The starting design was an 85-residue helical minibinder, modelled against an alpha/beta-type small acid-soluble spore protein from Bacillota, with its fourth helix lying along the target's helices.

The target sequence was: MARRSRRNRRTVVPQAEQVLDRYKYEVASELGLANQIQTGGWNNLTTREVGQIGGQMVKRMIQDAEQQLQGKKF

The binder began as: MSEIEKKFKENVKEIVDFLNENRGAKLDSEEIFEFAMESVEEAETPEEALESFGKILEKKYDDEIIPLLLLAFLEFLKELQEANS

Folding the sequences together gives this model.
């Protein structure tokens, strides 16, 4: 009988990556970078532009999460 | 430890292991879990906990690492909020 697989640890990371891809493109669009990414991929961006996307992603994620939670107590 | 907290701790470990193995990070999952629990303990609302944890992460870690941890923490906060409703 096959032993239980240890490779089933991918449940959280794959789901999170789908959400993060949406944030990345949404933020890139807001920064005016979406067309550069579509034509030349992520390699078409400077280090500064990549950093801008990352920082703005975190900010946007926190803003969206605050709306979802709506200030209710624990 | 509650079942919701155990699940979150396991999710943090999965994320940290992924980042360490695949992204060259040198993260300590126990340390990050403790930061998250401290943030919940200090807060009256889930938003306060999220802001506190987010600030700790921004201060200590690179932008590449933060989004995965924030999503896991948000799911944890939603589960806590639902358990108390």
């Amino acid at each position: 009988m096959a032993r239980r697989s240890r490779r089933n640890r991918r449940t959280v990371v794959p789901q999170a990556e789908q959400v993060l891809d949406r944030y990345k493109y949404e933020v890139a669009s807001e920064l005016g970078l979406a067309n550069q990414i579509q034509t030349g991929g992520w390699n078409n961006l400077t280090t500064r532009e990549v950093g801008q996307i990352g920082g703005q992603m975190v900010k946007r994620m926190i803003q969206d999460a605050e709306q979802q939670l709506q200030g209710k107590k624990f | 430890m509650s079942e919701i907290e155990k699940k979150f701790k396991e999710n943090v470990k999965e994320i940290v292991d992924f980042l360490n193995e695949n992204r060259g990070a040198k993260l300590d999952s126990e340390e990050i879990f403790e930061f998250a629990m401290e943030s919940v303990e200090e807060a009256e609302t889930p938003e306060e906990a999220l802001e506190s944890f987010g600030k700790i992460l921004e201060k200590k870690y690179d932008d590449e690492i933060i989004p995965l941890l924030l999503l896991a923490f948000l799911e944890f906060l939603k589960e806590l909020q639902e358990a108390n409703s």

Binder helix 4 laid P67, L70, L71 and L74 against a nonpolar surface that included target L20, V58, M61 and L69. Helix 1 met target V12 and V13, while the beginning of helix 3 met the target's tail, which ends at F74. All the structures and effects on binding described here came from a model that predicts structure, and none from an experiment.

Trial 1 made two edits to the binder, N11I and L70R, and gave a predicted loss. N11 had rested on target V12, and L70 on target V58 and M61. The variant could not be placed reliably, so its contacts were unknown. Arginine's charge plausibly suited that greasy patch poorly, though either edit could have been responsible.

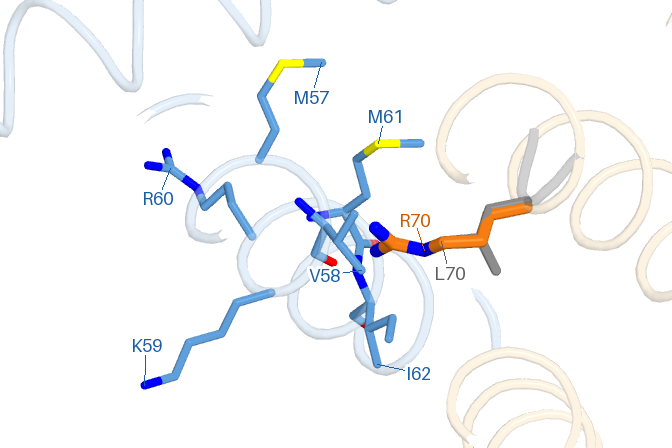
L70R, laid onto the earlier pose near target V58 and M61, with the old side chain gray, the new one orange and target residues blue. In every panel, a dashed line is a polar contact in that particular model; the text goes by what most predictions agree on, which may be fewer bonds.

Trial 2 tried E14Y alone, and the result was a predicted loss. In helix 1, E14 had hydrogen-bonded to the backbone of target V12. With tyrosine there, the model found no convincing placement, perhaps because the bulky ring could not reproduce that bond.

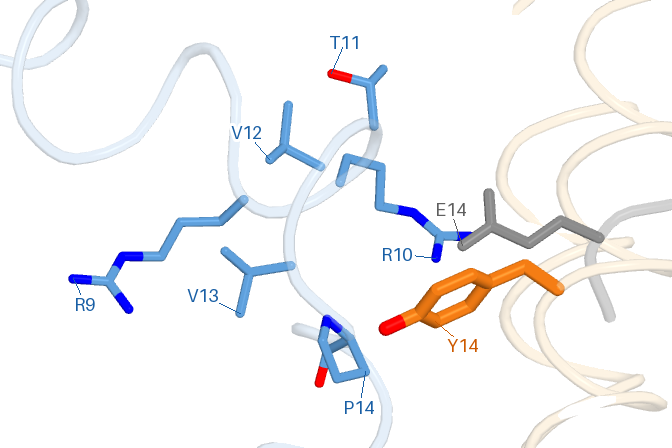
E14Y beside target T11, V12 and V13.

A predicted loss followed F18W, E47R and L71M in trial 3. F18 had touched target V13, E47 had bonded to the backbone of target Q70 and G71, and L71 had nestled among target A16, V19, L20 and M61. The edits enlarged a ring, reversed a charge and made a packed side chain more flexible, but the complex was too uncertain to show which mattered.

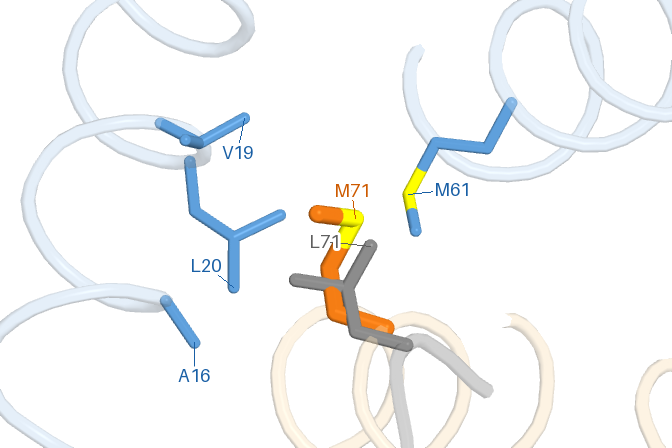
L71M among target A16, V19, L20 and M61.

Trial 4 combined E44W, P46E and L80F, for a predicted loss. All three positions had faced the target's tail: E44 grazed it, P46 lay against target L69, K73 and F74, and L80 also met that phenylalanine. No dependable arrangement emerged. Any benefit from the added aromatic rings may have been outweighed by replacing a compact proline with a charge.

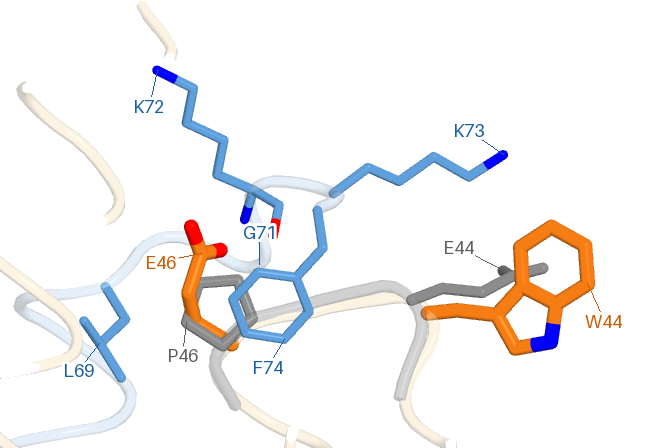
P46E and E44W near target L69, K73 and F74.

In trial 5, E14K, D63E and K78I produced a predicted loss. E14 had bonded to the backbone of target V12, D63 had sat on target G54, and K78 had bonded to target Q68. Lysine cannot accept a hydrogen bond as glutamate does, and isoleucine's side chain forms none, but with the binder's position unresolved these remained only possible causes.

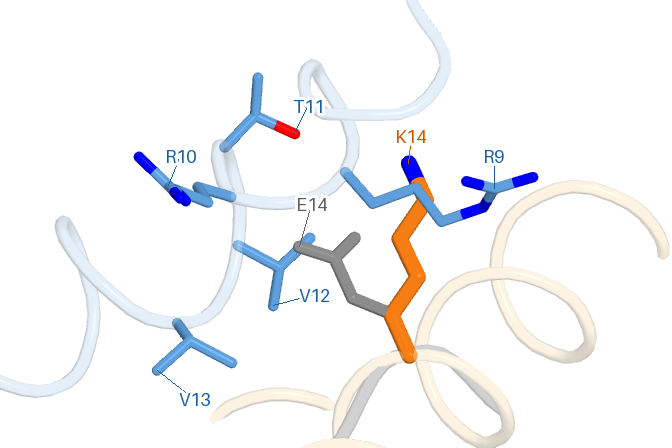
E14K, laid onto the earlier pose beside target R9, R10 and V12.

Trial 6, the single edit D63P, brought a predicted gain. At the start of helix 4, proline rested on target G54 just as aspartate had. Glycine leaves the target's backbone exposed, and an uncharged ring probably lay there more comfortably than a carboxylate; proline also suits a helix's first turn. Elsewhere, binder L70 picked up target I62, while L80's contact and N84's hydrogen bond with target F74 disappeared. D63P was carried forward into the best design so far.

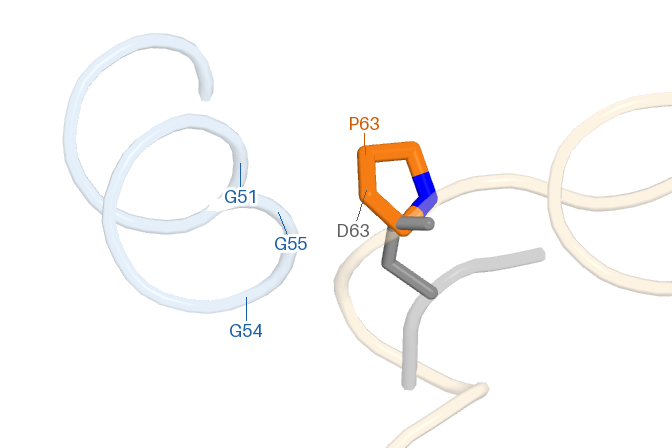
D63P beside target G51, G54 and G55.

Trial 7 added E44K and L68G to that design and returned a predicted loss. E44 had only brushed the tail, whereas L68 had covered target A16 and L20. The new contacts could not be trusted. Glycine removes a nonpolar side chain and tends to loosen a helix, which made it the likelier culprit, although it was not tested alone.

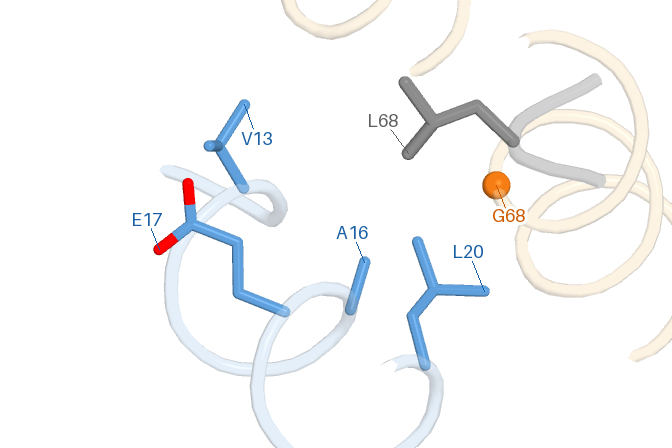
L68G facing target A16 and L20.

Trial 8 introduced N11D, K78L and Q81A, and the predicted gain was large. Binder position 11 stayed on target V12. Late in helix 4, K78 had hydrogen-bonded to target Q68, and Q81 to the backbone of target L69. Now L78 lay against target L69 and K72, and A81 against that same lysine, whose long carbon stem offers a nonpolar surface. Binder L50 also reached target A65.

Exposed hydrogen bonds compete with water, so exchanging them for packing by two good helix formers may have paid off. The credit belonged to the three edits as a set, and all joined the best design so far.

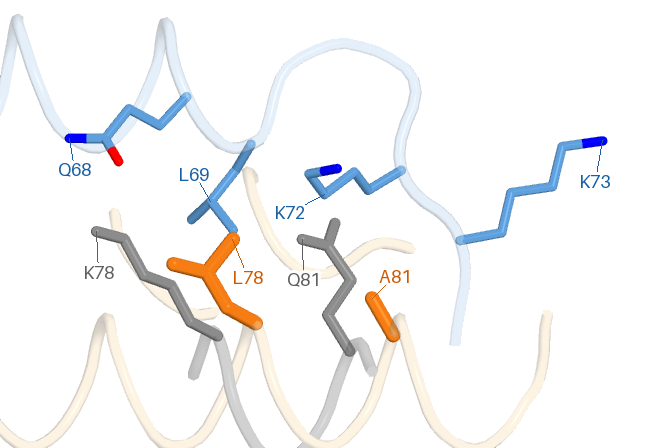
K78L and Q81A near target Q68, L69 and K72.

With L74R and A81G, trial 9 showed a large predicted loss. Binder L74 had pressed against target A65 and L69. Arginine kept the alanine and bonded to target Q68, but let go of the leucine. G81 left target K72 and merely skimmed its neighbour K73. The new hydrogen bond apparently could not repay the missing nonpolar contact and the flexibility of glycine.

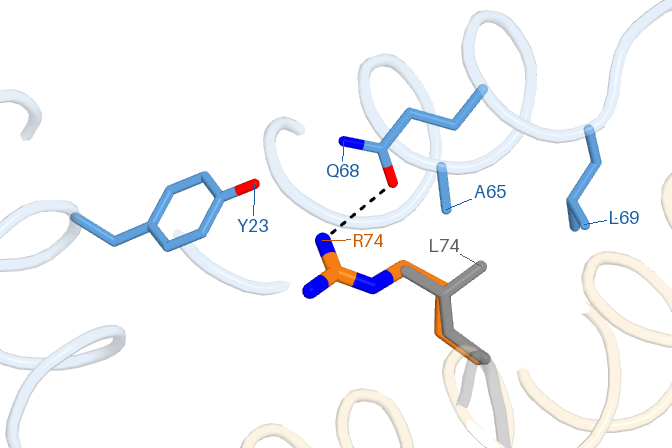
L74R near target A65, Q68 and L69.

Trial 10 grouped E14W, E64L and P67V, also giving a large predicted loss. E14, which by then touched target R10 and V12 and bonded to the backbone of target T11, became a tryptophan that hardly reached the target. V67 kept proline's partners, and L64 gained target L20 as binder L71 lost it. The missing bond at position 14 was one plausible cause.

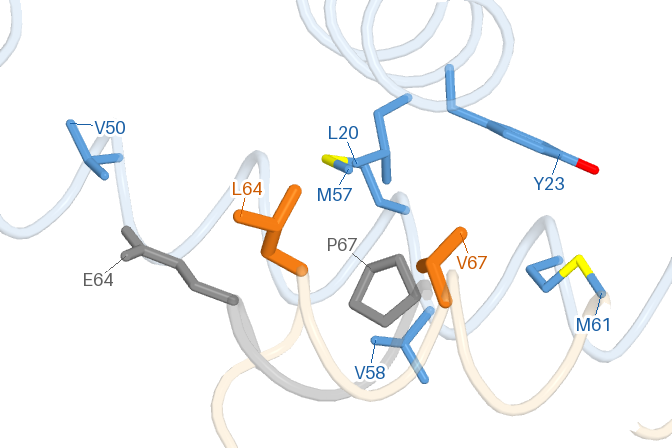
P67V and E64L near target L20, M57, V58 and M61.

Trial 11 tested E64D and left predicted binding about level. Neither acid made a lasting target contact from this spot early in helix 4, so shortening the side chain probably had little to disturb. The edit was not kept.

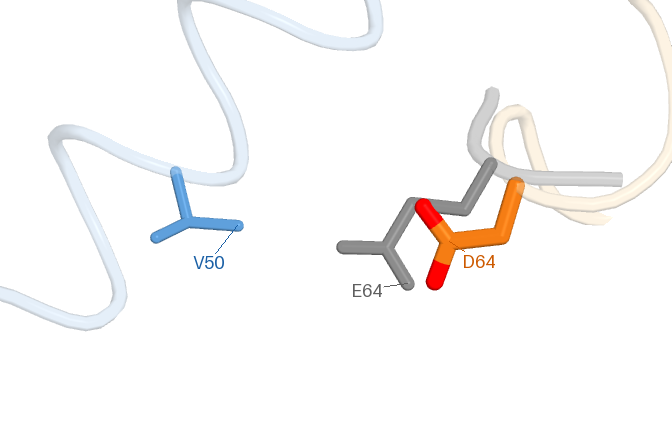
E64D with target V50.

P46F and L68F came together in trial 12, yielding a predicted loss. F46 retained proline's partners and added a backbone hydrogen bond to target K72, while F68 reached target E17 as well as L20. However, binder L77, L78 and L80 each lost contact with the tail. The larger ring at position 46 may have drawn the tail away from helix 4, so that local additions came at a cost elsewhere.

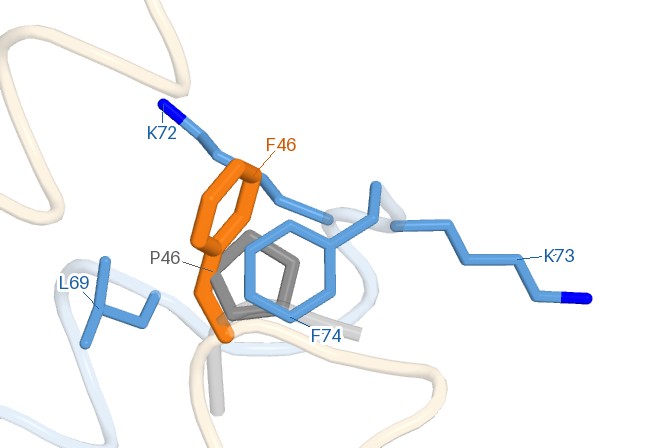
P46F beside target L69, K72, K73 and F74.

Trial 13 paired I66E with L74V and registered a predicted loss. I66 had leaned on target V58, which glutamate scarcely met. The shorter V74 held target A65 but no longer reached target L69. Both edits thinned the nonpolar face of helix 4, a likely reason for the decline.

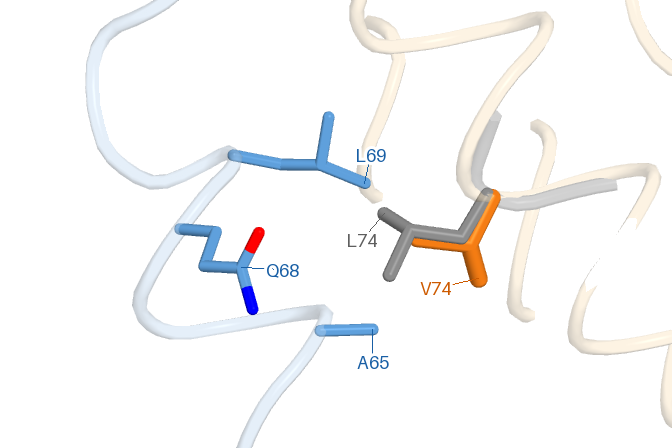
L74V near target A65 and L69.

For E14D and L68I in trial 14, the outcome was a predicted loss. I68 spread beyond target L20 to V13 and A16. Meanwhile, D14 touched target R9 in place of glutamate's partners, with no backbone bond, and binder I15 came off target V12. Aspartate kept the charge, which suggested that reach mattered at position 14, though the branched isoleucine could also have strained helix 4.

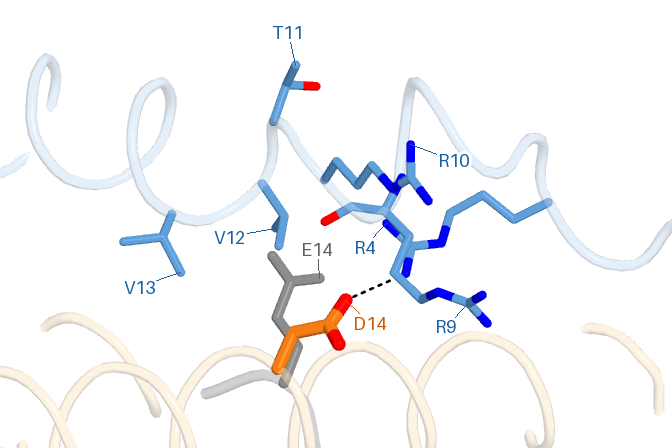
E14D near target R9, T11 and V12.

Trial 15 brought in E14V, T45F and E58D, with a large predicted loss. V14 touched target R9 and V12, but its side chain could make no hydrogen bond. In the loop before helix 3, F45 remained as marginal to the tail as threonine had been. D58 gave up glutamate's contacts with target V58 and I62. Shortening side chains at two separate sites may have compounded the damage.

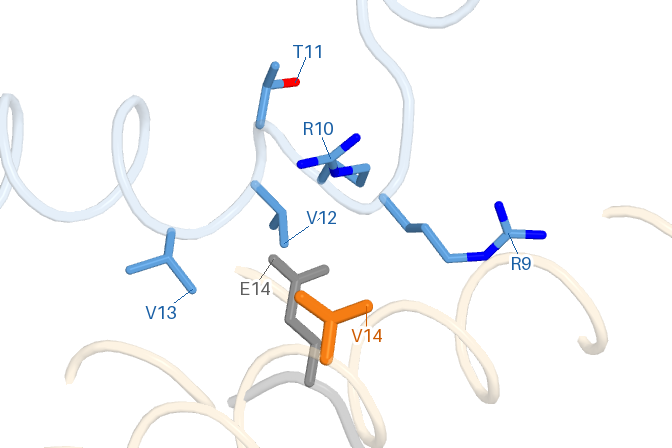
E14V beside target R9, T11 and V12.

A large predicted loss accompanied P46K, E64Y and E82F in trial 16. K46 kept target L69 and F74 but parted from target K72 and K73, as might be expected of a lysine among lysines. The two new rings, at positions that had lacked stable contacts, only brushed target V50 and K72, and so probably buried little.

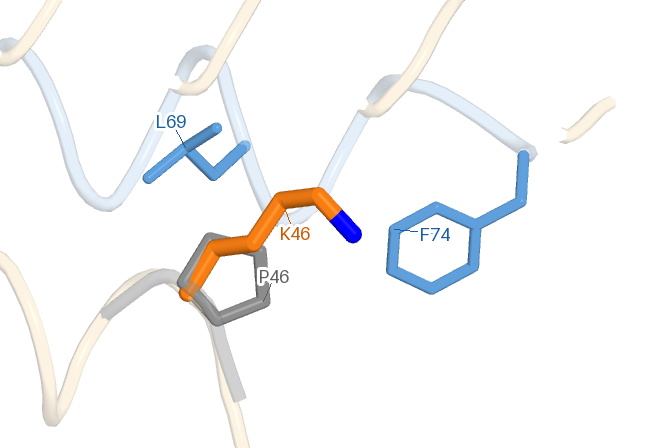
P46K near target L69 and F74, with the old binder laid onto the new pose.

Trial 17 made P46V by itself, and it too gave a predicted loss. Valine also dropped target K72 and K73, so charge was not needed for that change, and binder L50 lost target A65 and L69. Proline's particular shape at the start of helix 3 seemed to help seat the tail.

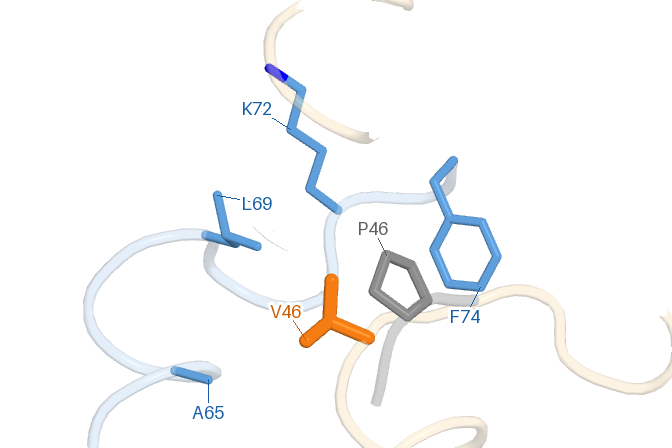
P46V near target L69, K72 and F74, with the old binder laid onto the new pose.

Trial 18 combined E58K and L68M, for a predicted gain. In helix 3, K58 kept target V58 while releasing target I62. L68 had touched only target L20, whereas M68 extended to target V13 and E17 too, and binder L50 gained target E66. Phenylalanine and isoleucine had also widened the contacts at position 68, in variants that fell back, so methionine's flexibility may have counted for more than coverage. The charge reversal could equally have contributed, and both edits entered the best design so far.

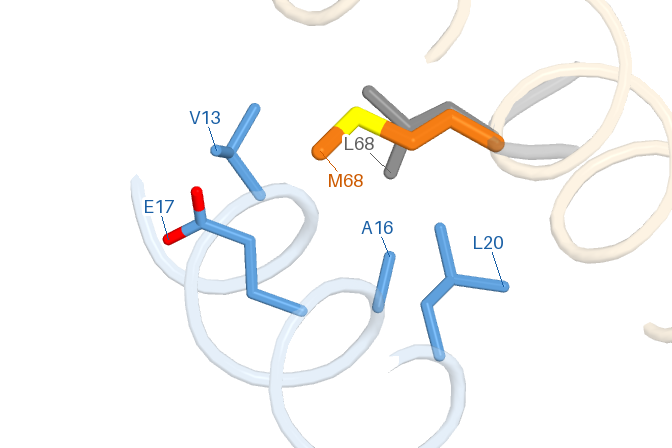
L68M near target V13, E17 and L20.

Trial 19 revisited E64D on this background, and the prediction was essentially unchanged. Glutamate had grazed target V50 and G51, while aspartate made no consistent contact. So faint a touch apparently contributed little, and E64 stayed.

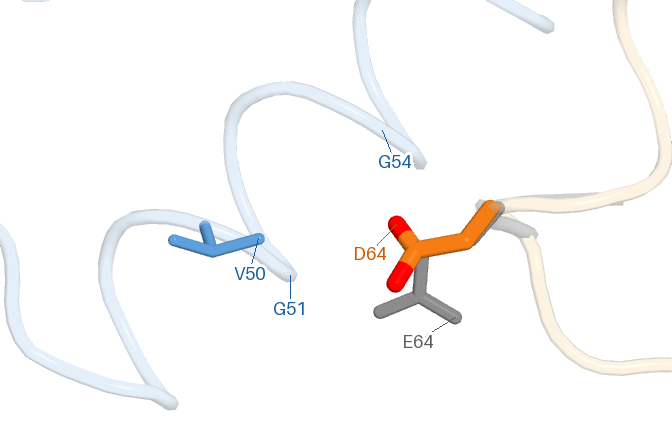
E64D near target V50, G51 and G54.

The best design overall was the one from trial 18. It carried N11D, E58K, D63P, L68M, K78L and Q81A, and showed a large predicted gain over the start, with a confidently modelled interface.

Its sequence was: MSEIEKKFKEDVKEIVDFLNENRGAKLDSEEIFEFAMESVEEAETPEEALESFGKILKKKYDPEIIPMLLLAFLEFLLELAEANS

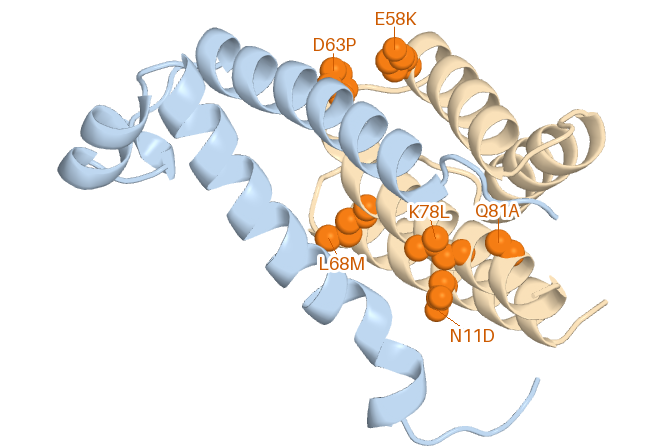
The whole final complex, with the target pale blue, the binder pale orange and side chains that differ from the start as orange spheres.

What the predictions favored against this target was a long nonpolar face on binder helix 4. I66, P67, L70 and L71 covered the patch around target L20, V58 and M61, and leucine at position 74 was long enough to span target A65 and L69. Proline suited position 63, opposite a target glycine. Flexible methionine at 68, leucine at 78 and small alanine at 81 extended that face, although each arrived with other edits.

On either side, the predictions favored keeping binder E14 beside target V12, and binder P46 against the tail. Every variant that replaced either one fell back, although E14's backbone bond was absent from the final model and so may not have been its whole contribution. The things to avoid, judged mostly from combined edits, were charges or glycines on the packing face of helix 4, shorter side chains that surrendered contact, and bulky aromatic rings around the rim.